User: The target is a ubiquitin-like domain-containing protein from Agaricomycetes: MGVGEEGEDIKPKLNVNIEYEGQICTMKLKSVTPFAKVFQAAEKRFNKEPGTLKFLFEGQRLRAEMTPAEVAMEDGDTIDAHLEQLGGAHCGQSMAST

The starting binder is an antibody Fv: VH: QVQLQESGPGLVKPSETLSLTCTVSGFDISKSSLHWVRQAPGKGLEWLGVIDIKVITTYNTPFTSRLTISVDTSKNQFSLKLSSVTAADTAVYYCARGRNRGLAHWGQGTLVTVSS VL: EIVLTQSPDFQSVTPKEKVTITCRASQSVSIYLHWYQQKPDQSPKLLIKHASLLQSGIPSRFSGSGSGTDFTLTINSLEAEDAATYYCQQSNSLPLTFGQGTKLEIK

The predicted pose of the binder on its target:
Amino acid sequence: MGVGEEGEDIKPKLNVNIEYEGQICTMKLKSVTPFAKVFQAAEKRFNKEPGTLKFLFEGQRLRAEMTPAEVAMEDGDTIDAHLEQLGGAHCGQSMAST
Amino acid sequence: QVQLQESGPGLVKPSETLSLTCTVSGFDISKSSLHWVRQAPGKGLEWLGVIDIKVITTYNTPFTSRLTISVDTSKNQFSLKLSSVTAADTAVYYCARGRNRGLAHWGQGTLVTVSS
Amino acid sequence: EIVLTQSPDFQSVTPKEKVTITCRASQSVSIYLHWYQQKPDQSPKLLIKHASLLQSGIPSRFSGSGSGTDFTLTINSLEAEDAATYYCQQSNSLPLTFGQGTKLEIK
């Protein structure tokens, strides 16, 4: 059991969009809350097994323990979700369709 | 309040270097992508390039040999240098703050005329 | 380089009417298409991000739709202050590119 806690804070939550292959889901979290549960919820919403998506914000790979505040995220920002690339051949280059 | 403001000479001679500075406030300059866009009189918008949060620059293809974008976080400024200018480089130059590659905040723009 | 072609180039419109502006990409940009409004002697203002996400402070009469190569900006009931030039812009790939613009004027 944790010791104290958190006084109830009226700080507004951020609306965070997560985009995967043209699908967008929107979730709310406080700027100091780690992304871990948001990533899990996104994987469920997109029917992906845990750990199969990587999440990018402004070109930066996000880790589950990071927070919106650490990456200066603002209300209404979008996280780009992609399949983890396994390397190798044809499927490893999403931009190489030409 | 997010603000961006371009500054620099309004007149540049052909073959010289156009140099502009964008001064920013209201956000952490090191945590946003920073873009330059220009607009020739009566024409549309042309993206010139970006410096991202990893300080990596990418330039639009016609400008790769002439354009330099840099950032000075201690001064809350980023800069554009365009070498070997001609009359075709006459335009309003905008600096812009990127959010998810959308250009969310823009300076007011500064006209640069290339003329003898 | 991805070319964006807007239609129409120019439209004279009556207040309260519905206005539709299209943007067609030369290859798929998925949902990474944005809309800007630019009034005379002003900088562009971001209206819609990622095809359909209306930005804070933008009136709800603006909406966007589309994916892939075909995108639409709609102004549901035109107001006089909506007279401006509108640009689409893609961010699916570098270099970032803009459409040629659509100028709206009030009749």

Where do they meet?

Reply: With each chain numbered sequentially, H: and L: mark heavy and light chain residues, and target residues have no prefix. CDR-H3 faces acidic loops: H:R97 pairs with E74, H:R99 pairs with D77, and H:N100 hydrogen-bonds to E58 and the T78 backbone. H:K31 reaches E70 and A72. The light chain covers strand residues E19, I24 and T78, plus loop residue G22. All structures and binding outcomes here are computed, not measured.

User: What happens in the first round, with H:K31R and H:N100T?

Reply: The pair ranks better and becomes the parent sequence. In CDR-H1, H:R31 still rests on A72 but loses lysine's hydrogen bond to the E70 backbone. In CDR-H3, H:T100 gives up one hydrogen bond to E58, keeps its backbone bond there and its hold on T78, and adds packing against F57 and D77. L:L53 also picks up N17. Threonine's methyl group may improve the fit, though neither change is tested alone.

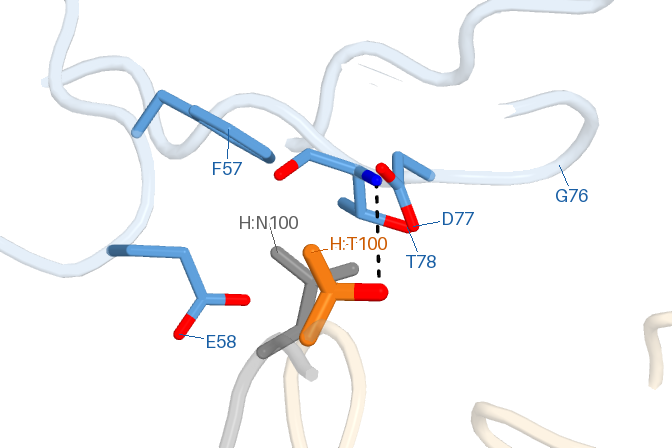
H:N100T beside F57, E58, D77 and T78, with the old side chain gray, the new one orange and target residues blue. Each close-up shows one of several predicted models, with close polar atoms joined by dashes; the text follows the consensus of the predictions, so the two can differ.

User: How about L:I31N?

Reply: Predicted binding is far weaker, so isoleucine stays. This CDR-L1 residue lies against E19, G22 and I24, whereas the asparagine variant cannot be placed reliably on the target. A polar amide probably suits that surface less well than a hydrocarbon.

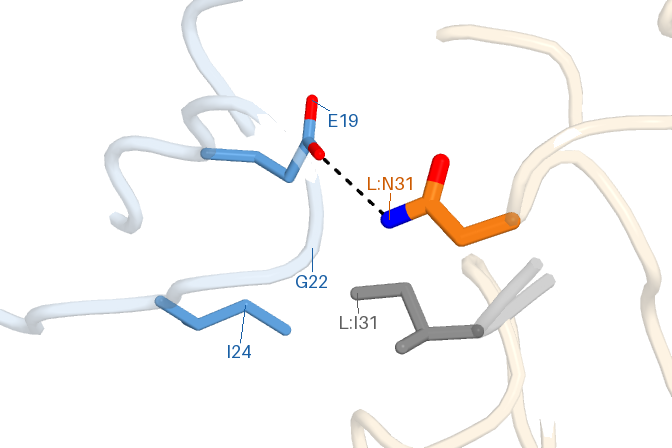
L:I31N near E19, G22 and I24.

User: And H:R97T?

Reply: It ranks far worse and is dropped. Arginine forms a salt bridge from CDR-H3 to E74; with threonine, no dependable pose emerges. The short, neutral side chain likely lacks both the reach and the charge for that pairing.

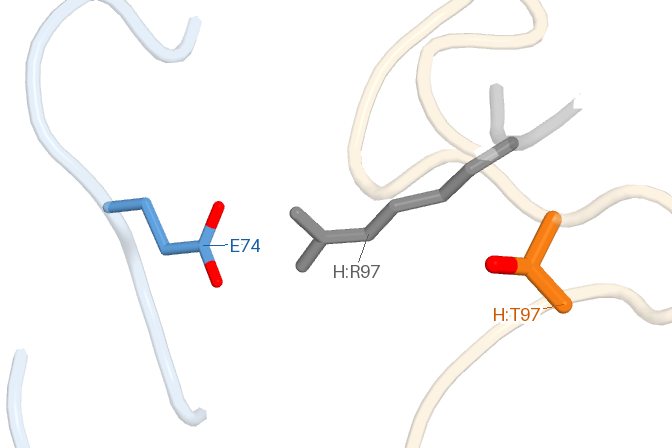
H:R97T with E74.

User: What does H:G98E do?

Reply: It comes out ahead in the prediction and joins the parent sequence. Glycine at this CDR-H3 position has no consistent target contact. Glutamate brings a negative charge near E58, which would normally repel, and L:Y32 loses its packing against E19. The contacts do not explain the gain.

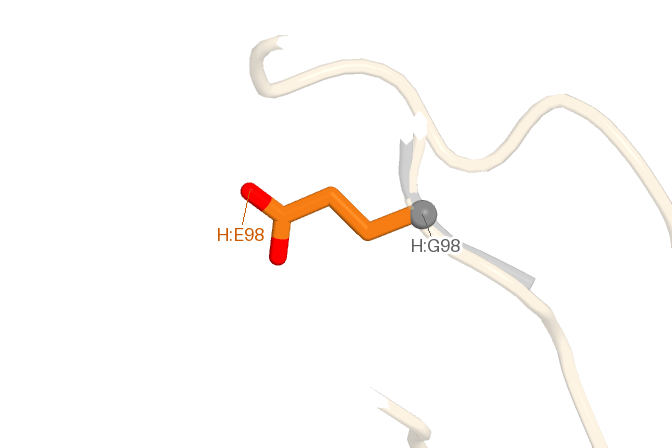
H:G98E, with no target residue close enough to be drawn.

User: What if the next round makes H:R99K?

Reply: The modelled interaction gets much weaker, and arginine remains. H:R99 hydrogen-bonds to the A72 backbone, lies against E74 and forms salt bridges with E74 and D77. Lysine keeps only the D77 bridge. Nearby, H:T100 gains a hydrogen bond to E58 but loses its packing with F57 and D77, and H:R31 leaves A72. Charge alone seems insufficient: arginine's broad guanidinium group can engage several partners at once.

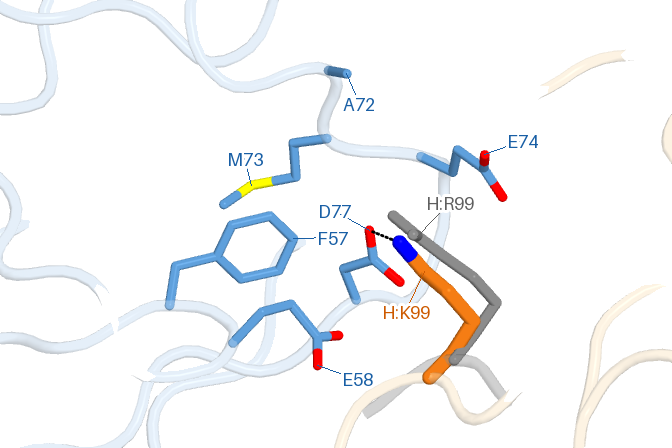
H:R99K among A72, E74 and D77.

User: How do H:T100L and H:R101K fare together?

Reply: They fall far behind in the prediction, so neither is kept. In the parent sequence, H:T100 fits among F57, E58, D77 and T78, while its CDR-H3 neighbour H:R101 forms a salt bridge with D80. The variant's placement is too uncertain to assign contacts. Leucine may crowd the site, or lysine may pair less well; the effects cannot be separated.

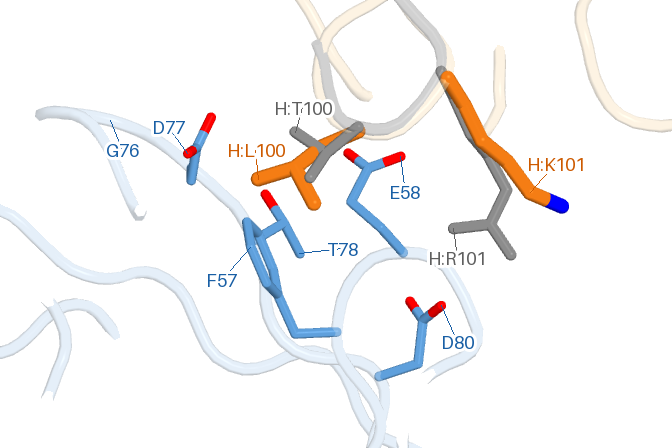
H:T100L and H:R101K laid onto the parent sequence's pose, near F57, E58, T78 and D80.

User: What about H:R31Y?

Reply: This ranks far worse, leaving the parent sequence as it is. Arginine rests on A72, but tyrosine finds no lasting contact. H:R99 also loses its packing with E74, as does H:T100 with F57 and D77. A flexible, positive side chain may suit this acidic neighbourhood better than a rigid ring.

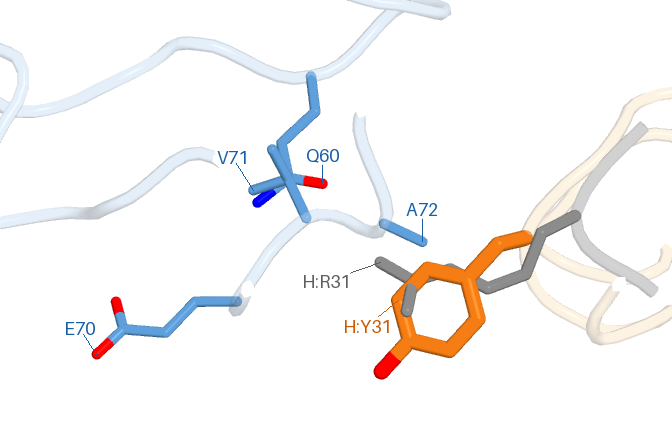
H:R31Y beside Q60, E70, V71 and A72.

User: And H:K54N with H:T100M?

Reply: Predicted binding is much weaker, and both are discarded. H:K54, in CDR-H2, has no regular target contact, whereas H:T100 both packs and hydrogen-bonds. The variant yields no trustworthy pose. Replacing threonine with a longer side chain lacking a hydroxyl is the likelier cause, but H:K54N could contribute.

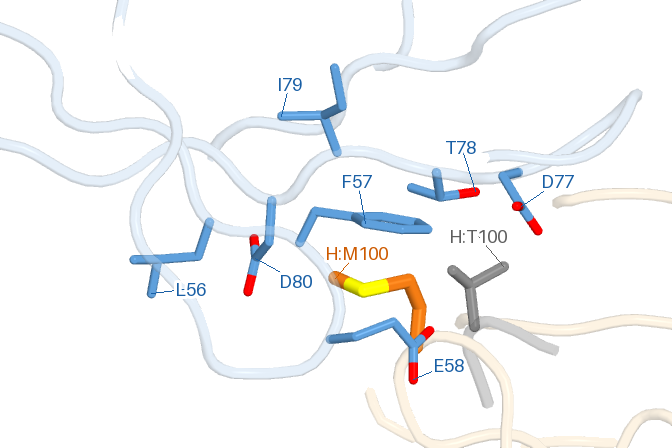
H:T100M with F57, E58, D77 and T78.

User: What comes of H:R99Y?

Reply: It comes out far behind in the prediction and is set aside. Arginine links A72, E74 and D77, while the tyrosine variant has no clear position on the target. As with lysine, losing the guanidinium group probably matters, and here the charge goes too.

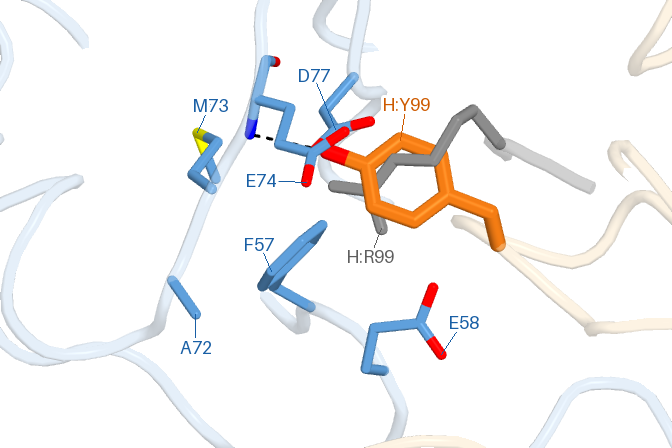
H:R99Y near A72, E74 and D77.

User: How does H:R97Y compare with the parent sequence?

Reply: The modelled interaction gets far weaker, so H:R97 stays. Its salt bridge to E74 disappears, and tyrosine makes no stable contact instead. H:S32 and H:T100 gain hydrogen bonds to E58 and L:Y32 regains packing with E19, but H:R31 comes off A72 and H:T100 off F57 and D77. Together with the threonine result, this suggests that E74 needs a positive partner here.

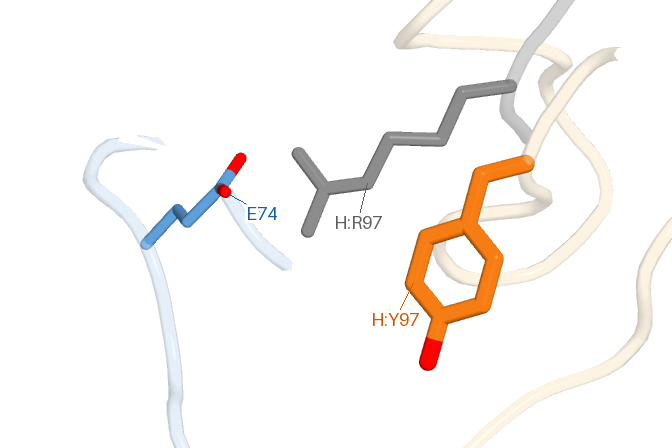
H:R97Y beside E74.

User: What about a round with L:V29I and L:K49N?

Reply: Predicted binding is stronger, and both enter the parent sequence. Neither valine nor isoleucine at this CDR-L1 position consistently touches the target. In the framework, L:K49 hydrogen-bonds to the G76 backbone, a contact asparagine does not replace. L:Y32 regains packing against E19, while H:R101 loses its bridge to D80. This exchange does not clearly account for the improvement, and neither change can be credited alone.

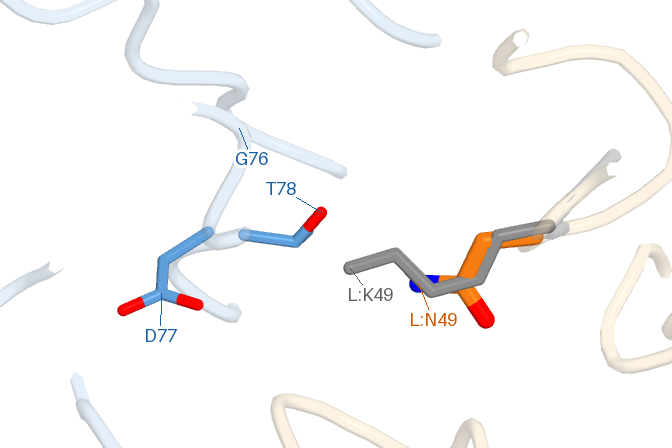
L:K49N near G76, D77 and T78.

User: And H:R99Y combined with L:S56T?

Reply: The combination ranks far worse and is not carried forward. It replaces the arginine joining A72, E74 and D77, along with a CDR-L2 serine that only grazes D75, and the resulting pose is unreliable. Since H:R99Y alone also ranks far worse, it is the probable cause.

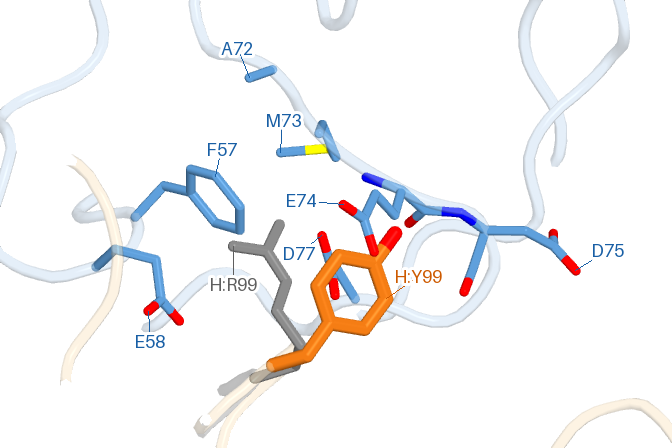
H:R99Y laid onto the parent sequence's pose, with A72, E74, D75 and D77.

User: What is the effect of H:A104R?

Reply: The modelled interaction gets stronger, and the parent sequence takes the change. Alanine at this CDR-H3 position makes no sustained target contact; arginine forms salt bridges with E74 and D77. Its length and charge appear to give these acidic residues another partner alongside H:R97 and H:R99.

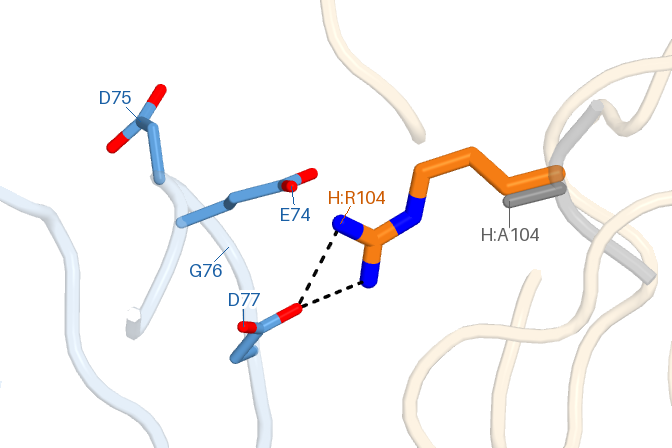
H:A104R beside E74, D75, G76 and D77.

User: How does L:I31L do?

Reply: It ranks worse, so isoleucine is retained. Leucine still meets G22 and I24 but misses E19, and L:Y32 loses its packing there too. The two side chains are equally large and both hydrophobic, so the position of the branch seems to matter.

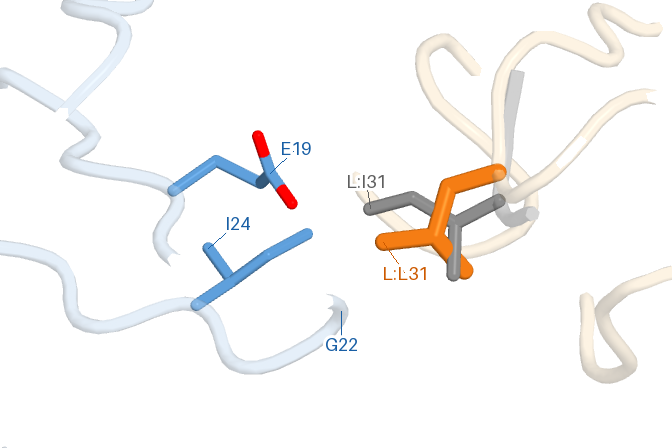
L:I31L with E19, G22 and I24.

User: What happens with H:T100N and L:S30T?

Reply: Predicted binding is far weaker, and the parent sequence stands. Asparagine adds a hydrogen bond to E58 and keeps the D77 and T78 contacts, but loses F57. In CDR-L1, L:S30 just brushes G22, while threonine has no persistent contact. Packing against F57 may be worth more than the extra hydrogen bond, which fits the first round, but both comparisons include a second change.

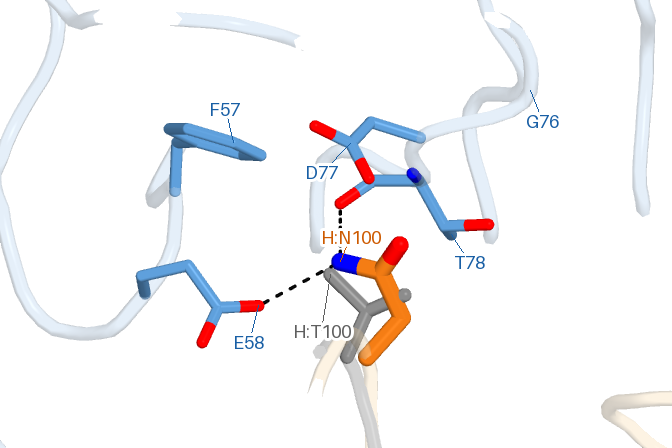
H:T100N near F57, E58, D77 and T78, with the old binder laid onto the new pose.

User: Which design is best overall?

Reply: The one carrying H:K31R, H:G98E, H:N100T, H:A104R, L:V29I and L:K49N. It ranks far better than the start, and its interface is predicted with confidence.

Its sequence is: VH: QVQLQESGPGLVKPSETLSLTCTVSGFDISRSSLHWVRQAPGKGLEWLGVIDIKVITTYNTPFTSRLTISVDTSKNQFSLKLSSVTAADTAVYYCARERTRGLRHWGQGTLVTVSS VL: EIVLTQSPDFQSVTPKEKVTITCRASQSISIYLHWYQQKPDQSPKLLINHASLLQSGIPSRFSGSGSGTDFTLTINSLEAEDAATYYCQQSNSLPLTFGQGTKLEIK

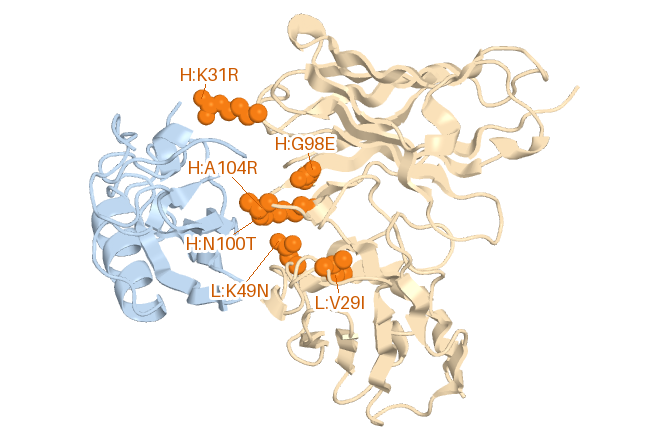
The whole final complex, with the target pale blue, the binder pale orange and side chains that differ from the start as orange spheres.

User: What does this target want from a binder?

Reply: The predictions favor arginines facing its acidic loop: H:R97 at E74, and H:R99 and H:R104 at both E74 and D77. Beside them, compact H:T100 appears well suited to packing against F57 while hydrogen-bonding to E58 and T78. Flexible H:R31 covers A72, and hydrophobic, beta-branched L:I31 fits E19, G22 and I24, supported by L:Y32, L:H50 and L:L53 along the strands.

They disfavor neutral replacements for H:R97 or H:R99, even lysine for H:R99, tyrosine for H:R31, and a polar or differently branched substitute for L:I31. Larger residues in place of H:T100 also look best avoided, although that evidence comes only from paired changes.